Engineer: The target is a nitrogen regulatory protein from Chitinibacteraceae, possibly just one domain: MVTHPMNIAELIKPETILLDLNVSTRNRLFEEIARKLEQQYGLNRDQIVKSLIAREELGSTALGLGMALPHARLKGLTEAKAVYVRTTLALPFDAPDGKPVSHVLALLVPERATEAHLQLLASVAQLFSDQDFRQRLRSCATPDAVYQLFQTSAQA

The starting design is a 74-residue minibinder: NETAEEILALIYILHKEAVELGKEGGKESIELVEEMAKFVKKLMKKNKDIDDFMVRIEFVDLLEDIDEVKKELQ

Predicted structure:
């Protein structure tokens, strides 16, 4: 049985939080996300980049308000993985509000996850739609601060 | 004239049905998966004006999953 967290707080780890990442394009962002996931979990970097790019090309995963939720199914994955990134410069992401993105939560999910996929994406979208949460997230100075923010905010 | 909530509920059901068709296999399942893809595309077009992030994302995710099931059945 593949287990899928119902709550983003269970997936966020300080080790996969990247603050003030200096990248200039969406594809370079995906390369850095994939590199981090390879470092932490031994996942295939090229497979991750290819999957994230392929999904994004079907339609932007930007929420608006400077936020994006890039995600993809990854063959061989047994549980969902997340990487939070804050970039130094906002990136073009084809957002529906026309605004560039500087806050990214990347999600890699198992190939056949249906319930966890929907619930996880919905919980993150709800959280990112909260103005107080966005302001607090912008102010976090360390990965531990981001981690704690997700722990306390995603409970409701 | 569906709401975002009603559409998301239907998408969830269709996701689960696509997974089950992939497990069952056979010529009948291939035909049903192809019809499901056509139905989802029509539903997307009918509801293109709904301004909801989850609806936008989940239609694309569902079509991607259906296509993957179709490939596996072939």
């Amino acid at each position: 049985m593949v287990t899928h967290p119902m709550n983003i707080a269970e997936l966020i780890k300080p080790e996969t939080i990247l603050l003030d990442l200096n990248v200039s394009t969406r594809n370079r962002l995906f390369e850095e996300i994939a590199r981090k996931l390879e470092q932490q979990y031994g996942l295939n970097r090229d497979q991750i980049v290819k999957s994230l790019i392929a999904r994004e090309e079907l339609g932007s995963t930007a929420l608006g308000l400077g936020m994006a939720l890039p995600h993809a199914r990854l063959k061989g994955l047994t549980e969902a993985k997340a990487v939070y990134v804050r970039t130094t410069l906002a990136l073009p992401f084809d957002a529906p509000d026309g605004k560039p993105v500087s806050h990214v939560l990347a999600l890699l999910v198992p190939e056949r996850a249906t319930e966890a996929h929907l619930q996880l994406l919905a919980s993150v979208a709800q959280l990112f739609s909260d103005q107080d949460f966005r302001q607090r997230l912008r102010s976090c100075a360390t990965p531990d601060a981001v981690y704690q923010l997700f722990q306390t905010s995603a409970q409701a | 004239n569906e709401t975002a909530e009603e559409i998301l509920a239907l998408i969830y059901i269709l996701h689960k049905e696509a997974v089950e068709l992939g497990k069952e296999g056979g010529k009948e399942s291939i035909e049903l998966v192809e019809e499901m893809a056509k139905f989802v595309k029509k539903l997307m077009k009918k509801n293109k004006d709904i301004d909801d992030f989850m609806v936008r994302i989940e239609f694309v995710d569902l079509l991607e999953d259906i296509d993957e099931v179709k490939k596996e059945l072939q």

Where do they meet?

Analyst: Every structure and effect here comes from a prediction model, with no binding measurements behind it. The binder's first and third helices cover a hydrophobic patch including target Leu63, Leu118 and Leu121, bordered by Arg55, His71, Arg73, Glu111 and Glu115.

Engineer: Suppose the binder gets Arg56Ser + Val60Asp + Val69Gln. What happens to binding?

Analyst: Predicted binding falls sharply, and no reliable pose emerges. Binder Arg56 normally hydrogen-bonds to the target backbone at Ser60 and Ala62, while Val60 rests against target Arg55 and Leu58. Serine's shorter reach and aspartate's charge could both hurt. Binder Val69 only grazes the target.

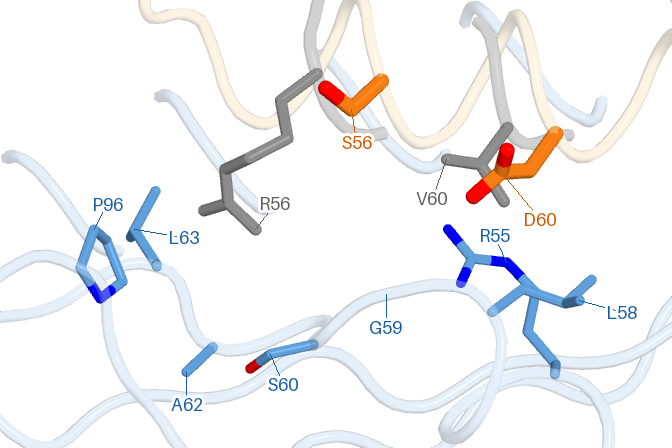
Arg56Ser + Val60Asp overlaid on the earlier pose near target Arg55, Leu58 and Ala62, with old side chains gray, new ones orange and target residues blue. In every panel, a dashed line is a polar contact in that particular model; the text counts only contacts that most of the models share.

Engineer: Evaluate the effect of Tyr12Asn + Val19Ile + Glu72Asp on affinity.

Analyst: No discernible effect is predicted, so the starting design stays. Binder Asn12 gives up tyrosine's packing on target Glu115 and Leu118, Ile19 settles against target Thr114, and Asp72 retains the salt bridge to target Arg112. Losses and gains may cancel.

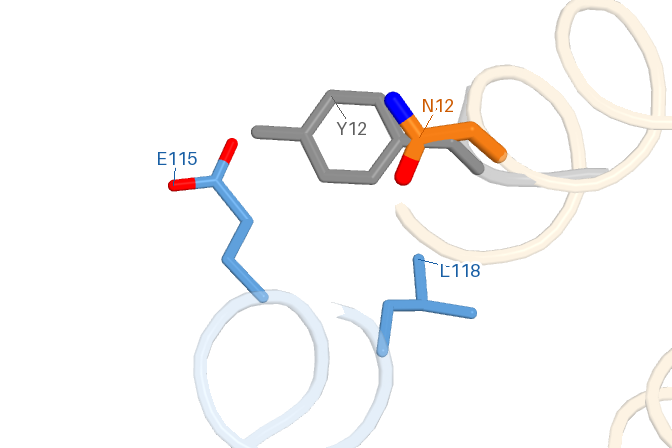
Tyr12Asn beside target Glu115 and Leu118.

Engineer: Is Phe53Glu + Glu64Asp + Glu72Asp worth it?

Analyst: Probably not; binding is predicted to fall, and the pose becomes uncertain. Binder Phe53 lies against target Ala62, Leu63, Leu69 and Ala125, a nonpolar setting that probably disfavors glutamate. Shortening binder Glu64, which touches target Leu58, may contribute.

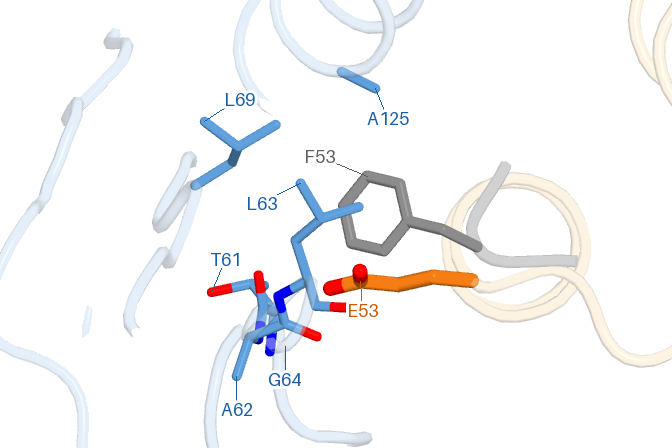
Phe53Glu overlaid on the earlier pose near target Leu63, Leu69 and Ala125.

Engineer: Would Tyr12Ile + Phe53Ile + Met54Phe bind more weakly or more strongly?

Analyst: More weakly, the model suggests, with no dependable pose. All the replacements are hydrophobic, so shape may be the problem. For instance, a rigid ring replaces the binder's flexible Met54 against target Leu121 and Ala122.

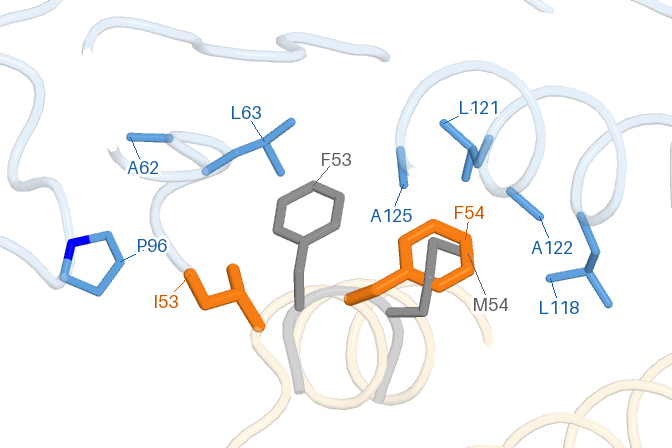
Phe53Ile + Met54Phe near target Leu63, Leu121 and Ala122.

Engineer: Does Val19Leu + Val69Ile + Glu72Gln strengthen, weaken or preserve binding?

Analyst: Preserves it, by this prediction, and is not kept. Binder Leu19 and Ile69 hardly reach the target. Gln72 loses both the salt bridge to target Arg112 and the like-charge pairing with target Glu111, possibly an even trade.

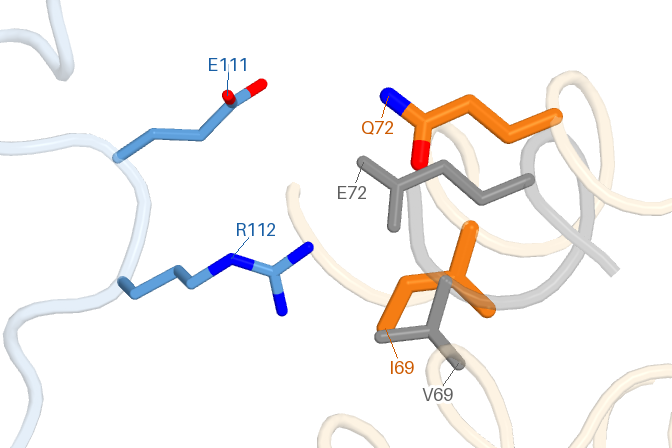
Glu72Gln + Val69Ile near target Glu111 and Arg112.

Engineer: Will Met44Lys let the binder engage more strongly?

Analyst: Yes, in the prediction, and this becomes the best design so far. Contacts don't explain it: binder position 44, on the second helix, has no lasting target contact with either side chain. Lysine might suit the binder's own fold.

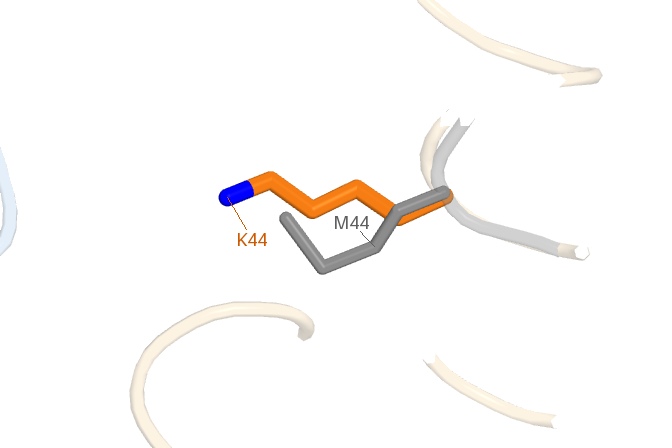
Met44Lys, with no target residue close enough to draw.

Engineer: What happens if we add Arg56Tyr + Val60Thr + Asp65Ile?

Analyst: Computed binding drops steeply, leaving no trustworthy pose. Tyrosine probably cannot reproduce binder Arg56's hydrogen bonds, threonine brings a hydroxyl toward target Leu58, and isoleucine cannot form binder Asp65's salt bridge with target Arg73.

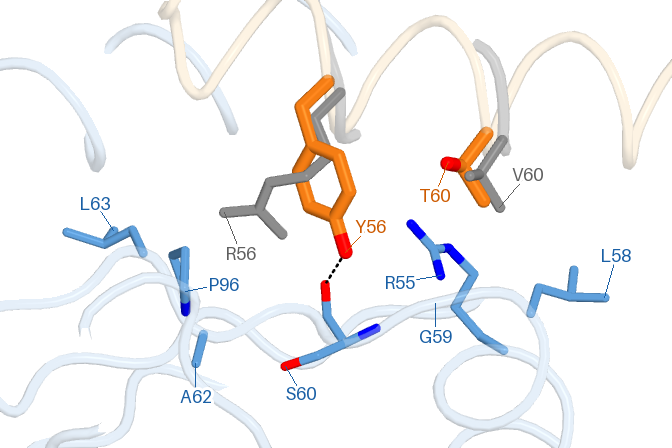
Arg56Tyr + Val60Thr near target Arg55, Leu58 and Ala62.

Engineer: How does His15Asn + Arg56Tyr + Val60Thr affect affinity?

Analyst: Predicted affinity decreases greatly, again without a settled pose. Binder His15, which touches target Thr114, changes while Asp65 stays. The mutations shared with the previous variant, at 56 and 60, are the likely cause.

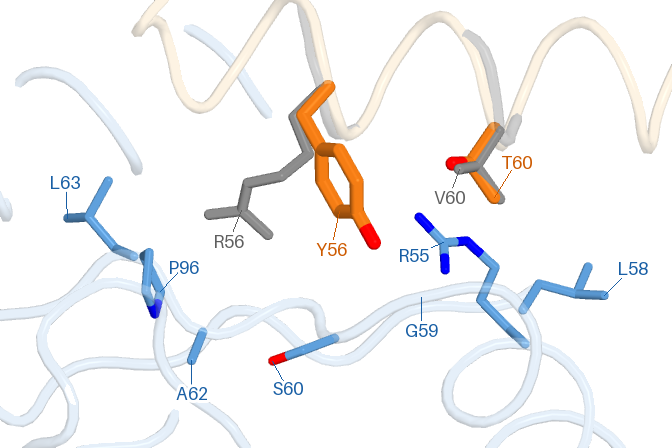
Arg56Tyr + Val60Thr overlaid on the earlier pose near target Leu58, Ser60 and Ala62.

Engineer: Is Ile57Tyr worth making?

Analyst: Probably not; a large loss of binding is predicted, and this mutation alone is responsible. Binder Ile57 fits against target Thr61 and His71. With tyrosine the model cannot place the binder reliably, suggesting there is too little room for the ring.

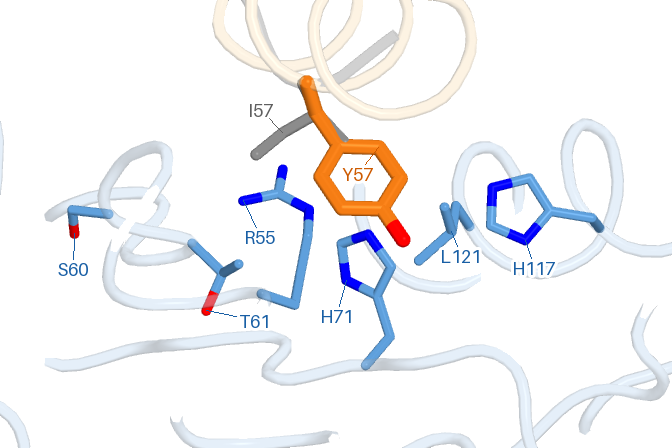
Ile57Tyr overlaid on the earlier pose near target Thr61 and His71.

Engineer: Would Arg56His + Val60Leu + Glu72Asn bind more weakly than the best design so far, or more strongly?

Analyst: Much more weakly, by prediction, with no clear pose. Histidine lacks binder Arg56's reach toward the target backbone, and leucine may crowd target Arg55 and Leu58. Binder position 72 has tolerated other changes, making it a lesser suspect.

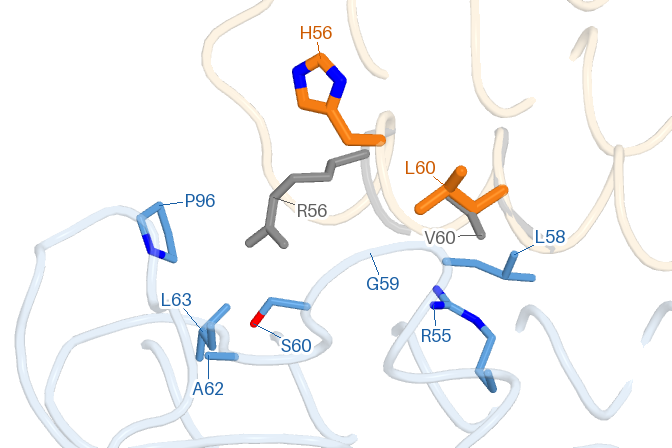
Arg56His + Val60Leu overlaid on the earlier pose near target Arg55, Leu58 and Ser60.

Engineer: What is your estimate for Tyr12Lys + Arg56Asn + Asp61Ser?

Analyst: It greatly weakens predicted binding, and the pose is unresolved. Binder Asp61 forms a salt bridge with target Arg55 and hydrogen bonds with His71 and His117, a network that short, neutral serine is unlikely to sustain. Binder Tyr12 and Arg56 go too, so the blame cannot be divided.

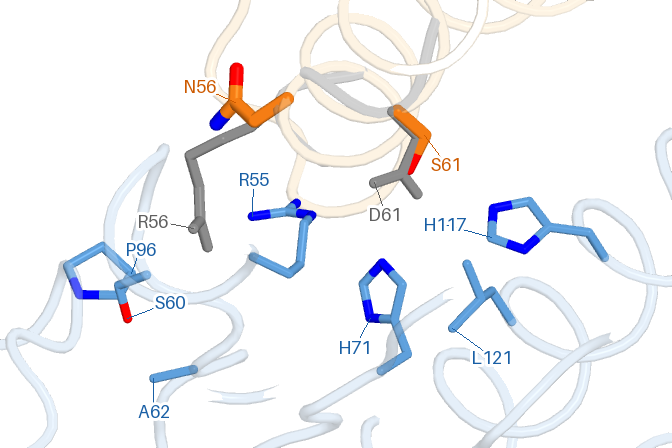
Arg56Asn + Asp61Ser overlaid on the earlier pose near target Arg55, His71 and His117.

Engineer: Will Tyr12Trp + Val60Ile + Glu68Tyr engage the target more strongly?

Analyst: No, less strongly in the model. Binder Trp12 loses tyrosine's hydrogen bond to target Glu115 and only brushes Leu118, so its extra bulk seems poorly placed. Binder Ile60 keeps valine's partners, and Tyr68 lies against target Glu111 and Arg112, without rescuing the variant.

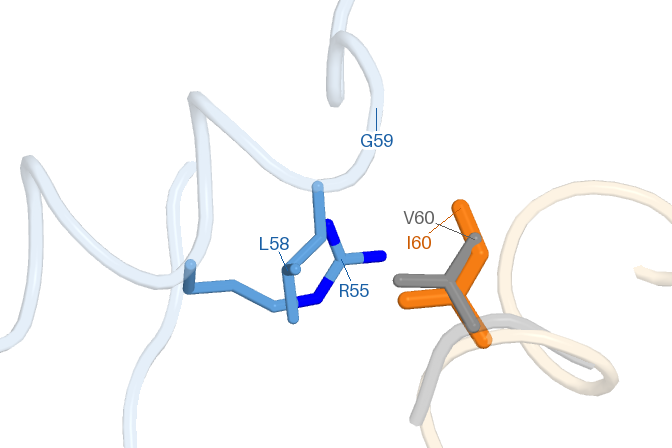
Val60Ile beside target Arg55 and Leu58.

Engineer: What happens to binding with Tyr12Phe + His15Asn + Glu58Leu?

Analyst: Predicted binding increases, making this the best design so far. The pose shifts. Binder Phe12 leaves target Glu115 to lie against Leu118, Gln119 and Ala122, and Asn15 moves from target Thr114 to Leu118. Binder Leu58 removes a charge beside target Leu118 and also reaches Leu121. Better nonpolar coverage of this target helix is a plausible reason, though no mutation can be credited alone. Meanwhile, binder Phe53 loses touch with target Ala62 and Leu69.

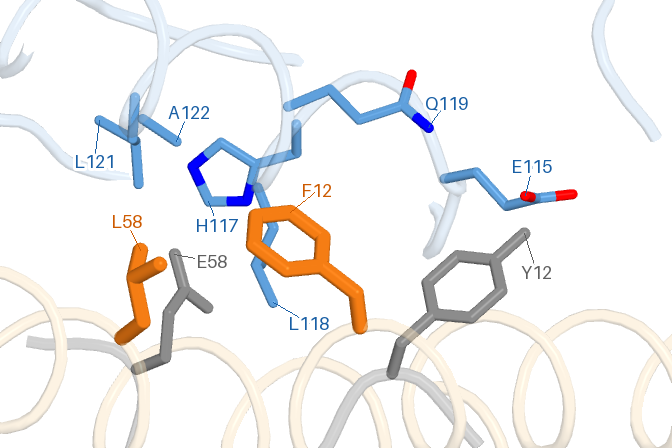
Tyr12Phe + Glu58Leu near target Leu118, Gln119, Leu121 and Ala122.

Engineer: Evaluate the effect of Lys16Arg + Met54Ile + Arg56Tyr.

Analyst: Modelled affinity decreases sharply. Binder Tyr56 makes no stable contact, whereas arginine reaches target Pro96 and the Ala62 backbone. Binder Arg16 scarcely meets target Glu115, and Asp61 loses its hold on target Arg73 and Leu121. Binder Ile54 gains packing on target Leu63 and Leu121, apparently too little to compensate.

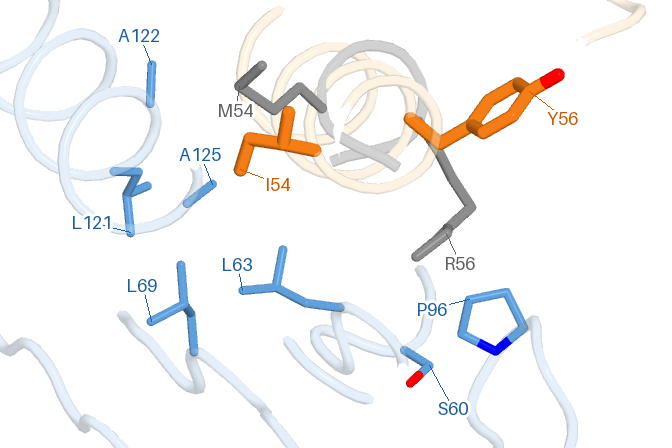
Met54Ile + Arg56Tyr near target Leu63, Pro96 and Leu121.

Engineer: Is Ile11Val + Ile50Thr + Phe53Ala worth it?

Analyst: Probably, yes. A gain in binding is predicted, and it becomes the best design so far. Binder Val11 and Thr50 make little or no target contact. Binder Ala53 keeps target Leu63 but leaves Ala125, and Met54 regains target Leu121. Removing the ring may let the helix settle, though the mutations are not separated. Binder Arg56 loses its hydrogen bond to target Ala62, so that bond seems dispensable here.

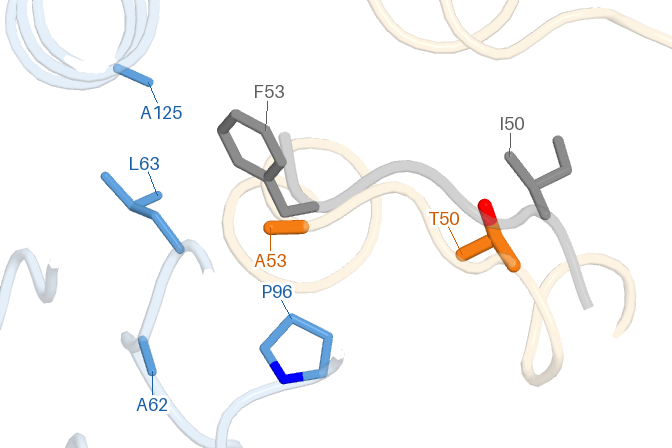
Phe53Ala + Ile50Thr near target Leu63 and Ala125.

Engineer: Would Val19Phe + Ala53Gln + Asp61Glu be weaker or stronger?

Analyst: Far weaker, the prediction says, despite new polar contacts. Binder Gln53 hydrogen-bonds to the target backbone at Ser60 and Ala62, Glu61 adds a salt bridge to target Arg73, and Phe19 keeps valine's partners. But binder Phe12 loses target Ala122, and Ile57 loses a backbone hydrogen bond with target Arg55. The larger side chains may disturb a close fit.

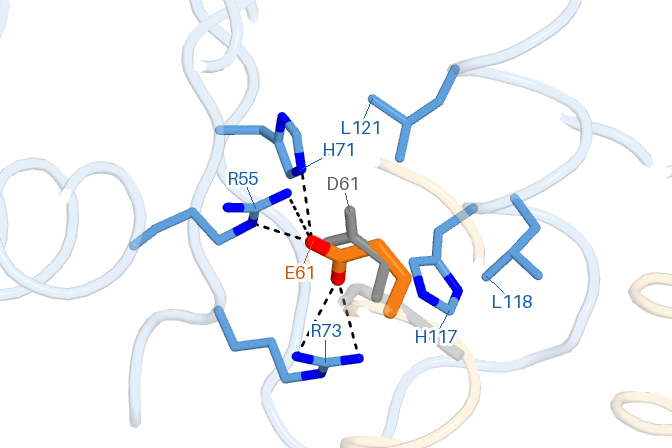
Asp61Glu near target Arg55, His71 and Arg73.

Engineer: Does Lys16Arg alone strengthen, weaken or preserve binding?

Analyst: Preserves it, by this computed estimate, so lysine stays. Either positive side chain rests against target Glu115. That suggests the earlier loss with Lys16Arg comes from its companion mutations.

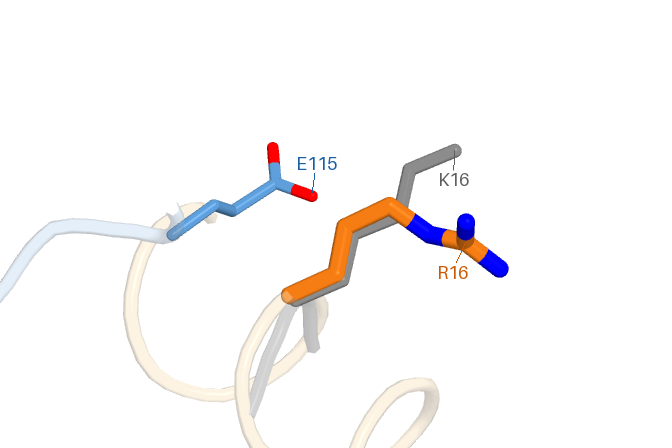
Lys16Arg beside target Glu115.

Engineer: Will Met54Lys + Ile57Val + Glu64Ala engage more strongly?

Analyst: No, much less strongly in the model. Binder Lys54 gives up target Leu121 for a hydrogen bond to Gln126, and Ala64 loses glutamate's salt bridge with target Arg73. Binder Val57 retains isoleucine's contacts, so the other mutations look more responsible.

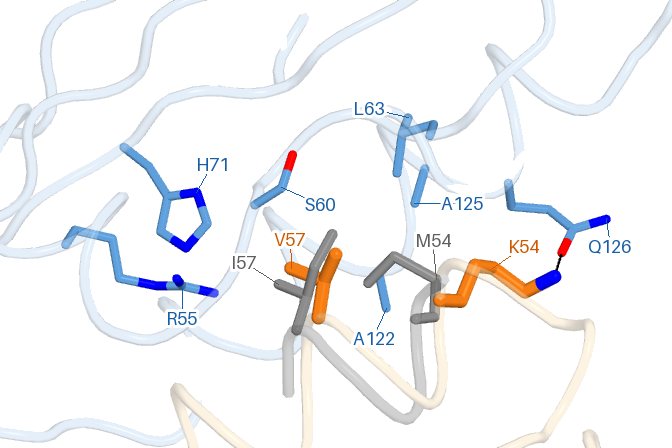
Ile57Val + Met54Lys near target Arg55, Ala125 and Gln126.

Engineer: Which design is best overall?

Analyst: The one carrying Met44Lys, Tyr12Phe + His15Asn + Glu58Leu, and Ile11Val + Ile50Thr + Phe53Ala. It is predicted to bind far better than the start, with a confidently modelled interface: NETAEEILALVFILNKEAVELGKEGGKESIELVEEMAKFVKKLKKKNKDTDDAMVRILFVDLLEDIDEVKKELQ

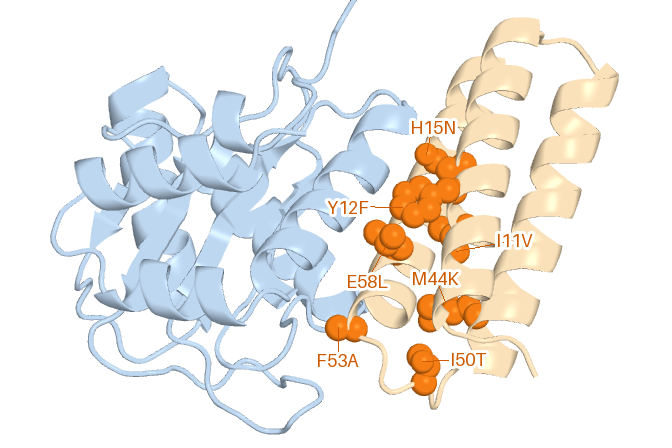
The final complex, with the target pale blue, the binder pale orange and side chains differing from the start as orange spheres.

Engineer: What does this target want from a binder?

Analyst: The predictions favor hydrophobic side chains along the target helix bearing Leu118, Leu121 and Ala125, supplied by binder Phe12, Met54 and Leu58. They favor acids facing the target's arginines: binder Asp61 at Arg55 and His71, and Glu64 and Asp65 at Arg73. Compact side chains suit the rest, with binder Ala53 on target Leu63, Ile57 on Thr61 and Val60 on Leu58. Binder position 16 accepts lysine or arginine.

They disfavor an aromatic ring at binder position 57, the clearest single-mutation loss. Less certainly, because the mutations come in groups, avoid charges at 53 or 54 and changes to Val60 or Asp61. Keep Arg56 too: every variant replacing it fares far worse, although its final contacts don't explain why.